The target is pyridoxal kinase from Mesangiospermae.

Target sequence: MVVITSVHIEDNLLLIGSHQKEKGQPPEQFRIVIPKIPAYFTGTGDLTTALLLGWSNKYPDNLDRASELAVSSLQALLYRTVNDYKTVGFDPQSSSLEIRLIQSRDDICNPQVNYKAEKYN

Starting minibinder, the first template: SNYPIEVIVFLPPDATVEEVEDTMAQARSMFSYLRKRADDPAEVQRHADEQDRLFEAEIAARQ

Computed backbone of the complex, before any changes:
């Protein structure tokens, strides 16, 4: 299984994945388009990898579903983080934000899936 | 940095050298698709806009 994350295309991020389910068969390939959040974060790369690992272990035969969940968990966390900083009066573009991981536990575990995978091969 | 590009490869512990090479070939071919999308950012934006439209319609239908 291969996932290429966070390819910057103007105001969007593109994720693509490839999963060869059977030897000798062509891989299933998909994309997810994600809006950029206008903020700077620390730790998003490590978190993205951890979310993909966790969800792909839960859905080992459905990398597309695991990727949808991983992206939705990440985006929910990042929006929560931006909103928490704005609530206390910080400009989210003025410095790197510390992700609100503990506070986002429920969104991470039970995300609303707003970003859908689409096959492209 | 913020949103680094990552190439993440998941391989079983019993993967053969050929299976590893095939997986890397998949990763290499996926960059051709990425280049095509980077050269057409308007297509990516139209997809994002349609996704938002479908989401808003689903929320409205629940009310």
């Amino acid at each position: 299984m291969v996932v290429i994350t966070s390819v910057h295309i103007e105001d969007n991020l593109l994720l693509i994945g490839s999963h060869q389910k059977e030897k000798g068969q062509p891989p299933e390939q998909f994309r997810i388009v994600i809006p950029k959040i206008p903020a700077y974060f620390t730790g998003t790369g490590d978190l993205t990898t951890a979310l993909l690992l966790g969800w792909s272990n839960k859905y080992p035969d459905n990398l597309d579903r695991a990727s949808e969940l991983a992206v939705s968990s990440l985006q929910a966390l990042l929006y929560r983080t931006v909103n928490d900083y704005k609530t206390v009066g910080f400009d989210p573009q003025s410095s790197s934000l510390e992700i609100r991981l503990i506070q986002s536990r429920d969104d991470i575990c039970n995300p609303q899936v707003n970003y859908k995978a689409e096959k492209y091969n | 940095s913020n949103y680094p590009i990552e190439v993440i490869v998941f391989l079983p512990p019993d993967a053969t050298v050929e299976e590893v090479e095939d997986t890397m070939a998949q990763a290499r071919s996926m960059f051709s698709y990425l280049r095509k999308r980077a050269d057409d950012p308007a297509e990516v934006q139209r997809h994002a806009d349609e996704q938002d439209r479908l989401f808003e319609a689903e929320i409205a239908a629940r009310q």

Every structure and outcome here comes from computational prediction of the interface, not from measurement.

## Step 1: Glu6 and Gln26

With glutamine in place of Glu6 and glutamate in place of Gln26, predicted binding is essentially unchanged, and the template stays. On the binder's strand, either residue 6 pairs its backbone with target Thr5 and hydrogen bonds to target Thr49; glutamine adds a bond to the backbone of target Gly45. In the binder's first helix, Glu26 keeps the hydrogen bond to target Ser18. These similarly shaped acids and amides appear to do much the same work.

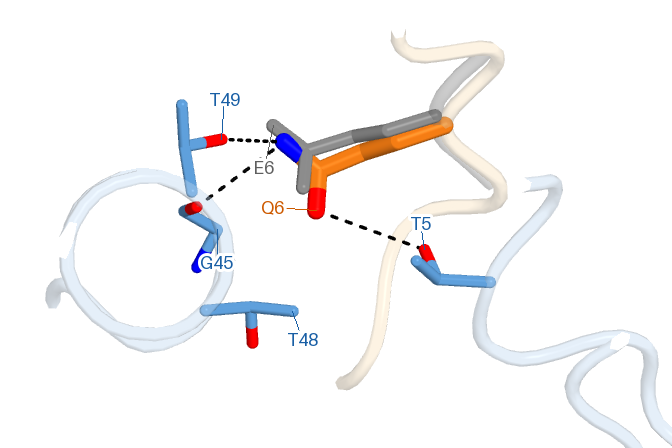
Glutamine (orange) in place of binder Glu6 (gray), with target Thr5, Gly45, Thr48 and Thr49 in blue. In every panel, a dashed line is a polar contact in that particular model; only those that persist from model to model count as bonds in the text.

## Step 2: Ile8 and Phe10

Serine in place of Ile8, with lysine in place of Phe10, is predicted to diminish binding sharply. In the template, these strand residues form backbone hydrogen bonds with target Val3 and Met1, while their side chains cover Thr49, Leu52 and Leu53 of a target helix. The variant has no reliable modelled placement, plausibly because a small polar group and a charge suit this largely nonpolar surface poorly.

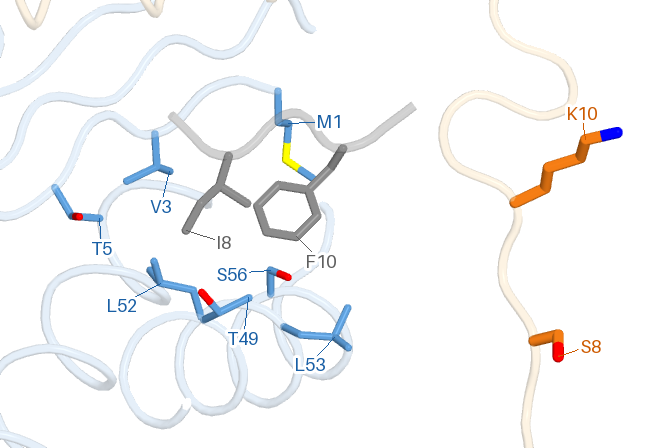
Serine and lysine in place of binder Ile8 and Phe10, overlaid on the template's pose beside target Met1, Thr49, Leu52 and Leu53.

## Step 3: Ile5, Val7 and Phe55

A variant with leucine in place of Ile5, proline in place of Val7 and histidine in place of Phe55 underperforms in silico. The original residues rest against target Val7, Ile4 and Asn114, respectively; the new contacts are uncertain. Proline lacks a backbone amide hydrogen and may distort the binder's pairing strand, although its effect is not isolated.

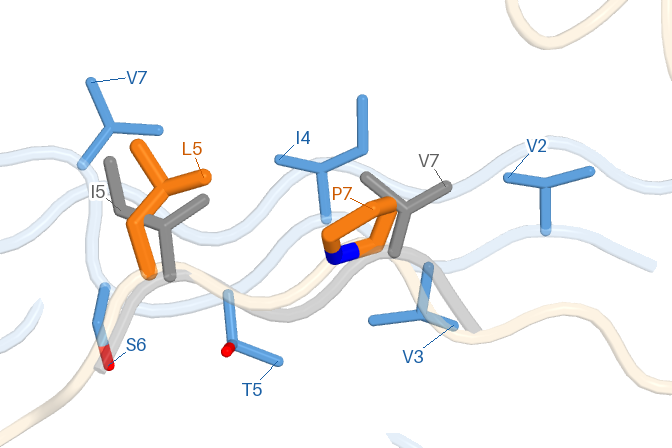
Leucine and proline in place of binder Ile5 and Val7, alongside target Val2 through Val7.

## Step 4: Ala38 and Phe55

Asparagine in place of Ala38 and tyrosine in place of Phe55 leave predicted binding about the same, and neither is kept. Binder loop residue 38 gives up only a glancing contact with target Ile9. In the binder's second helix, tyrosine lies against target Asn114 as phenylalanine does, suggesting room for the added hydroxyl.

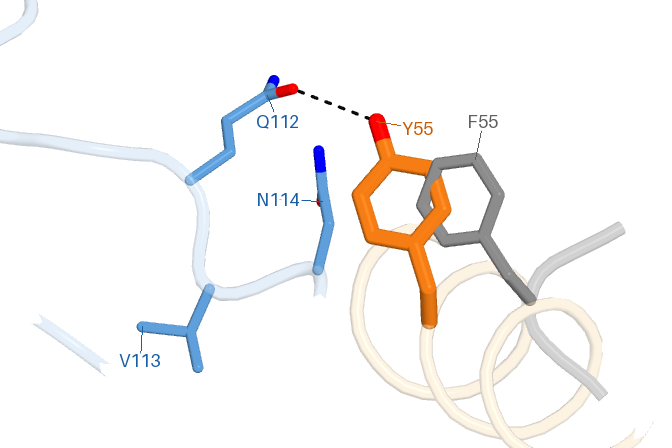
Tyrosine in place of binder Phe55, with target Gln112, Val113 and Asn114.

## Step 5: Glu6, Lys36 and Leu54

With glutamine in place of Glu6, proline in place of Lys36 and glutamate in place of Leu54, predicted binding is reduced. Neither Lys36 nor Leu54 consistently touches the target, and the variant's position is unresolved. Since Gln6 is tolerated in step 1, suspicion falls on the binder's helices, which proline or the loss of a leucine could destabilize.

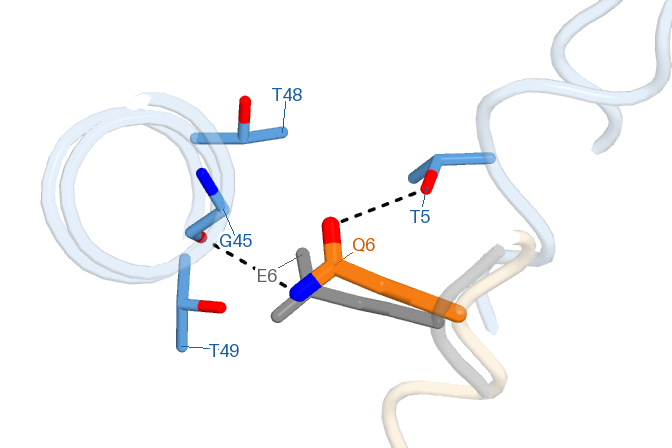
Glutamine in place of binder Glu6, near target Thr5, Gly45 and Thr49.

## Step 6: Ile5, Phe10 and Ile59

Combining leucine in place of Ile5, serine in place of Phe10 and leucine in place of Ile59 is predicted to diminish binding. No dependable complex emerges. Both leucine mutations are conservative, and binder Ile59 only grazes target Gln112, so the likelier cause is losing the ring that covers target Met1, Leu52 and Leu53.

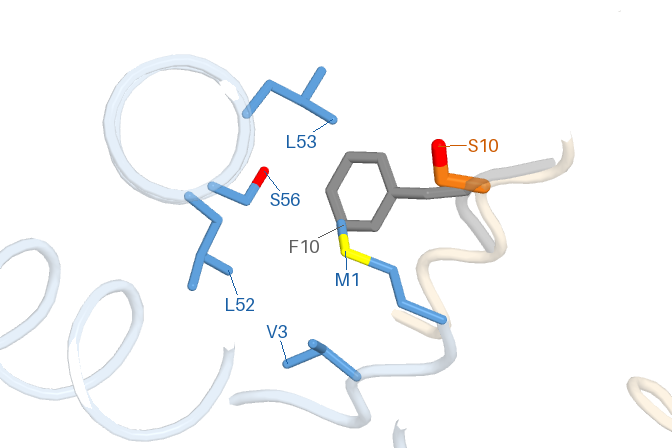
Serine in place of binder Phe10, with target Met1, Leu52 and Leu53.

## Step 7: Glu6, Gln26 and Glu50

The design carrying glutamine in place of Glu6, methionine in place of Gln26 and isoleucine in place of Glu50 underperforms in silico. Methionine is ill suited to replace the hydrogen bond from binder Gln26 to target Ser18. Binder Glu50 has no regular target partner, so its mutation might act through the fold. Without a trustworthy model of the complex, both explanations remain tentative.

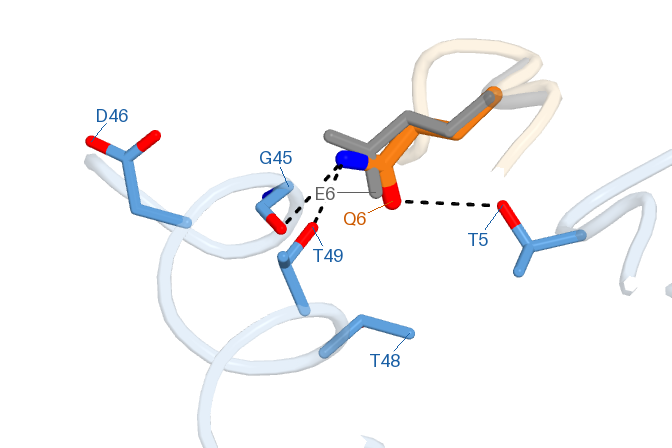
Glutamine in place of binder Glu6, with target Thr5, Gly45, Asp46 and Thr49.

## Step 8: Glu6 and Ile8

With asparagine in place of Glu6 and phenylalanine in place of Ile8, predicted binding is roughly unchanged, so the template stands. The shorter Asn6 still pairs with target Thr5 but loses target Gly45 and Thr49. The larger Phe8 spreads across target Val3, Thr5, Thr49 and Leu52, and this broader packing may offset the loss.

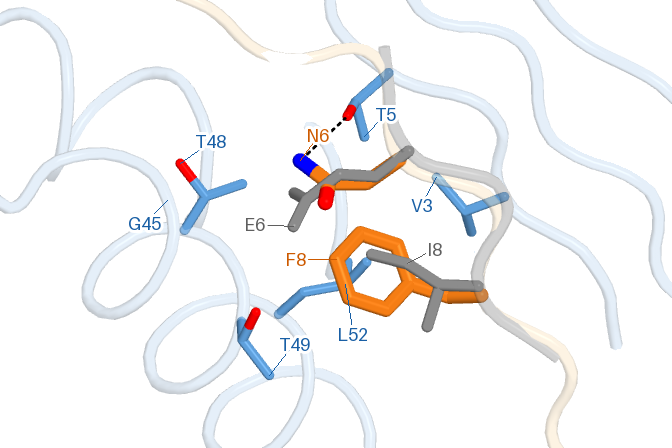
Asparagine and phenylalanine in place of binder Glu6 and Ile8, with target Val3, Thr5, Thr49 and Leu52.

## Step 9: Phe10, Ala38 and Glu43

Histidine in place of Phe10 and glutamine in place of both Ala38 and Glu43 together reduce predicted binding. The variant cannot be placed with confidence. Histidine offers target Leu52 and Leu53 a smaller, more polar ring, and neutral glutamine cannot reproduce the salt bridge from binder Glu43 to target Arg31. Either could contribute.

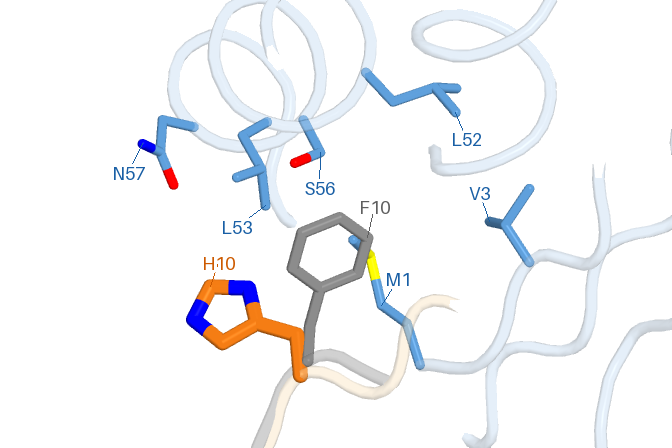
Histidine in place of binder Phe10, near target Met1, Leu52, Leu53 and Ser56.

## Step 10: Arg37 and Ala38

Serine in place of Arg37, paired with proline in place of Ala38, underperforms in silico. Binder Arg37 leans on target Leu14 but also sits near the like charge of target Arg31. Any relief of repulsion may be outweighed by lost packing or by proline constraining the loop after the first helix; the new arrangement is too uncertain to tell.

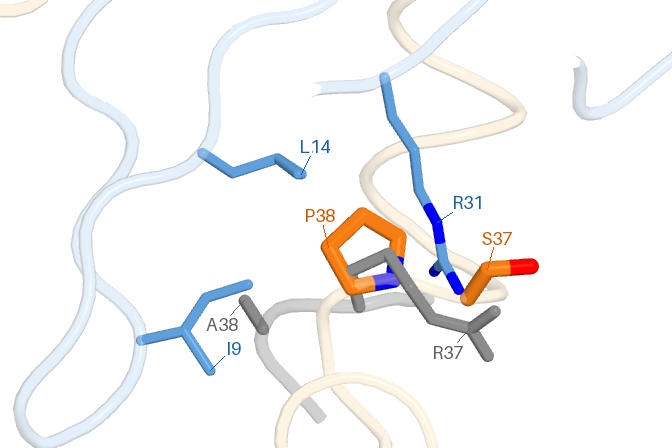
Serine and proline in place of binder Arg37 and Ala38, with target Ile9, Leu14 and Arg31.

## Step 11: Phe10 and Phe55

With methionine in place of Phe10 and aspartate in place of Phe55, predicted binding is reduced. The rings facing target Leu53 and Asn114 are both removed, and no clear binding geometry results. Methionine is nonpolar, so hydrophobicity alone may not suffice at binder position 10, but the aspartate could equally be responsible.

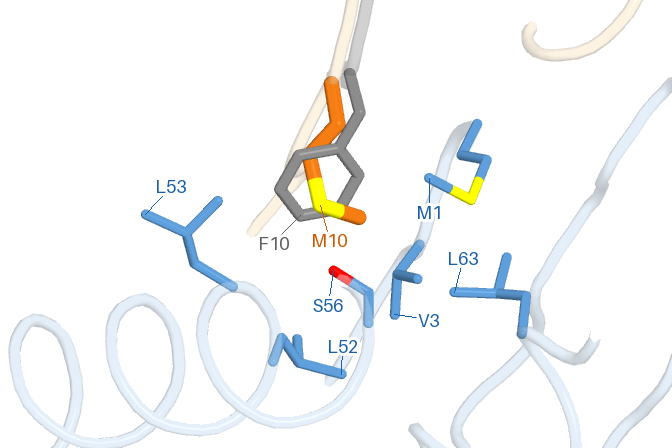
Methionine in place of binder Phe10, with target Met1, Leu52, Leu53 and Leu63.

## Step 12: Glu6 and Met30

Leucine in place of Glu6, with tyrosine in place of Met30, is predicted to diminish binding greatly. Binder Met30 reaches from the first helix onto the target's strands at Val2, Ile4, Ile16, Gly17 and Ser18, where a rigid, bulky ring may fit badly. Leucine, meanwhile, cannot offer target Thr49 a side-chain hydrogen bond. The variant's own contacts remain undetermined.

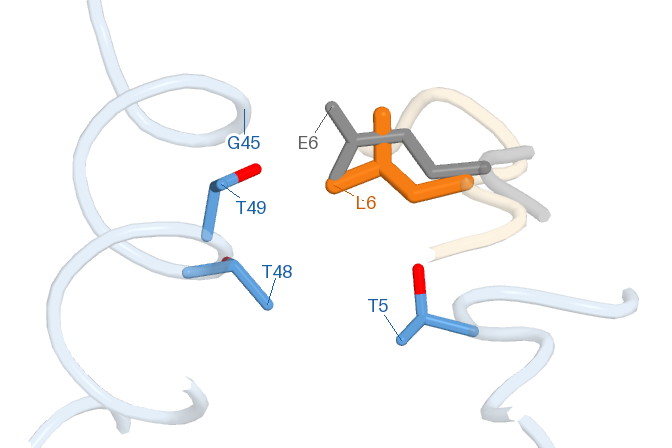
Leucine in place of binder Glu6, with target Thr5, Gly45 and Thr49.

## Step 13: Tyr3, Tyr33 and Glu43

A design with valine in place of Tyr3, alanine in place of Tyr33 and valine in place of Glu43 underperforms badly in silico. In the template, Tyr3 nestles against target His8, Leu13 and Leu78, Tyr33 meets target Ile16 and Tyr120, and both Tyr33 and Glu43 make polar contacts with target Arg31. Removing the rings and the charge together probably explains why no convincing complex is modelled.

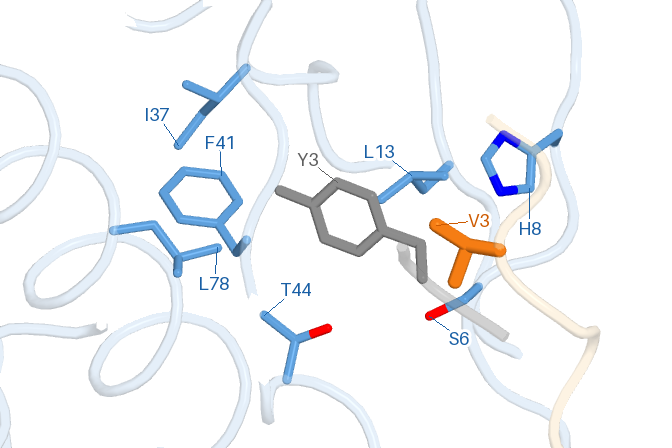
Valine in place of binder Tyr3, overlaid on the template's pose beside target His8, Leu13, Phe41 and Leu78.

## Step 14: Tyr3 and Ile8

With phenylalanine in place of Tyr3 and glutamate in place of Ile8, predicted binding is strongly reduced. The variant's orientation is unclear. Phenylalanine preserves the ring beside target His8, whereas glutamate puts a charge where isoleucine covers target Thr49. The charge seems the likelier problem, consistent with steps 2 and 8, though the missing hydroxyl may also matter.

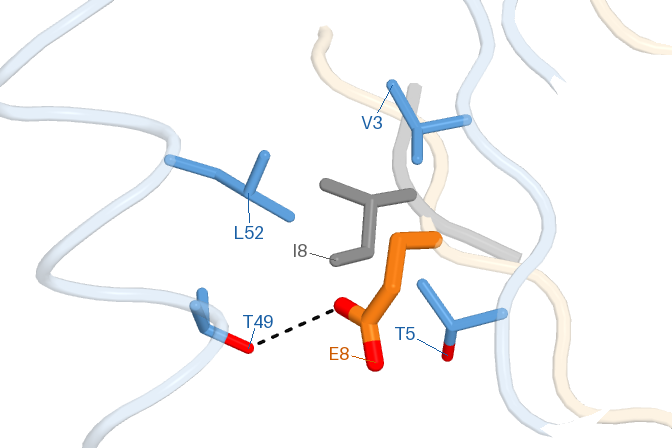
Glutamate in place of binder Ile8, with target Val3, Thr5, Thr49 and Leu52.

## Step 15: Glu6, Tyr33 and Lys36

The combination of glutamine in place of Glu6, serine in place of Tyr33 and glutamate in place of Lys36 is predicted to boost binding greatly, and becomes the template. Gln6 keeps hydrogen bonds to target Thr5 and Thr49 and now touches target Thr48. Binder Tyr3, Ile8 and Phe10 gain packing with target Phe41, Leu52 and Ser56, respectively. However, Ser33 loses the tyrosine's contacts, and Glu36, like the lysine, has no steady partner.

The contacts do not readily explain so large a gain, and earlier variants with Gln6 show none. The charge reversal at binder position 36 may act at longer range or through the fold, but it is not tested alone.

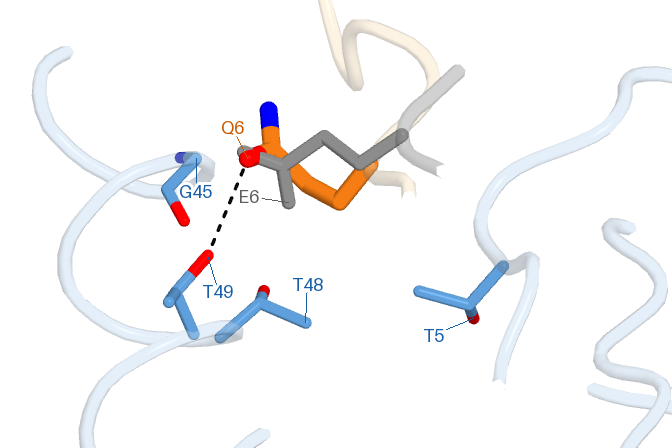
Glutamine in place of binder Glu6, beside target Thr5, Gly45, Thr48 and Thr49.

## Step 16: Ser33 and Asp52

With tyrosine in place of Ser33 and glutamate in place of Asp52, the design outperforms the new template in silico, and both mutations are carried forward. The restored ring lies against target Ile16 and Tyr120 and hydrogen bonds to target Arg31. Binder residue 52 has no lasting target contact in either form, making tyrosine the more plausible contributor. The previous gain may therefore have come despite the serine.

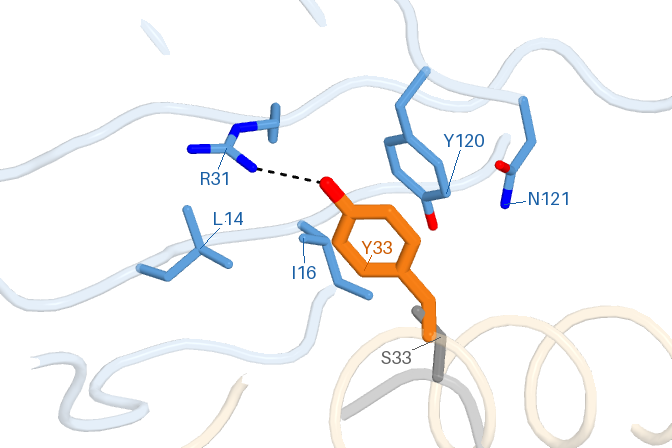
Tyrosine in place of binder Ser33, with target Ile16, Arg31 and Tyr120.

## Step 17: Glu18 and Met30

Aspartate in place of Glu18 and leucine in place of Met30 leave predicted binding effectively unchanged, and neither is adopted. In the binder's first helix, Asp18 retains the salt bridge to target Lys23, while Leu30 covers much the same patch as methionine, including target Val2, Ile4 and Ile16. Preserving charge at one site and aliphatic character at the other appears sufficient.

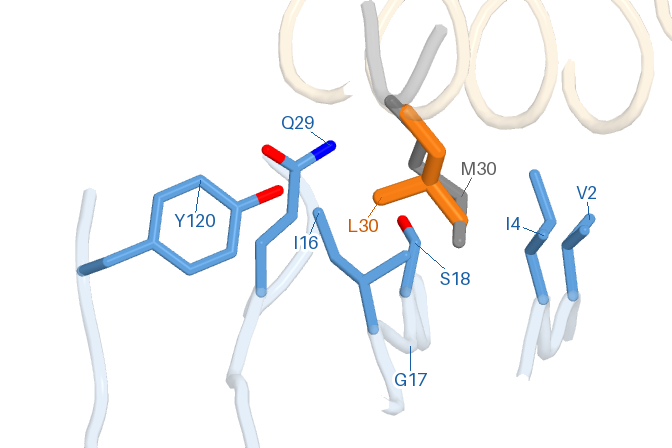
Leucine in place of binder Met30, with target Val2, Ile4, Ile16 and Gln29.

## What the predictions favor

The best design is that of step 16, which far outperforms the starting binder in silico. It carries glutamine in place of Glu6, glutamate in place of Lys36 and glutamate in place of Asp52.

Final sequence: SNYPIQVIVFLPPDATVEEVEDTMAQARSMFSYLRERADDPAEVQRHADEQERLFEAEIAARQ

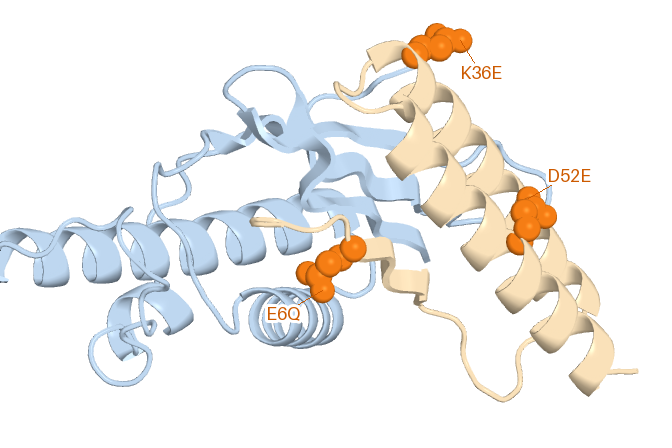
The final complex, with the target pale blue, the binder pale orange and side chains that differ from the start as orange spheres.

The predictions favor a binder strand whose residues 6, 8 and 10 pair with the backbone of target Thr5, Val3 and Met1, presenting side chains toward the neighboring target helix. They suggest a polar residue such as glutamine at binder position 6, a nonpolar one such as isoleucine or phenylalanine at 8, and phenylalanine at 10.

Around that strand, the favored binder has Tyr3 against target His8 and Leu13, methionine or leucine at 30 together with Leu34 over target Ile4 and Ile16, and Tyr33 reaching target Arg31 and Tyr120. A hydrogen-bonding residue at binder position 26 meets target Ser18, and an acid at 18 meets target Lys23. Binder Glu36 and Glu52 accompany the predicted gains without a demonstrated role.

Because every step combines mutations, these preferences are inferences. On that basis, the predictions favor avoiding polar or charged side chains at binder positions 8 and 10, proline in the strand or around the end of the first helix, and combinations that strip aromatic contacts or put a bulky ring at position 30.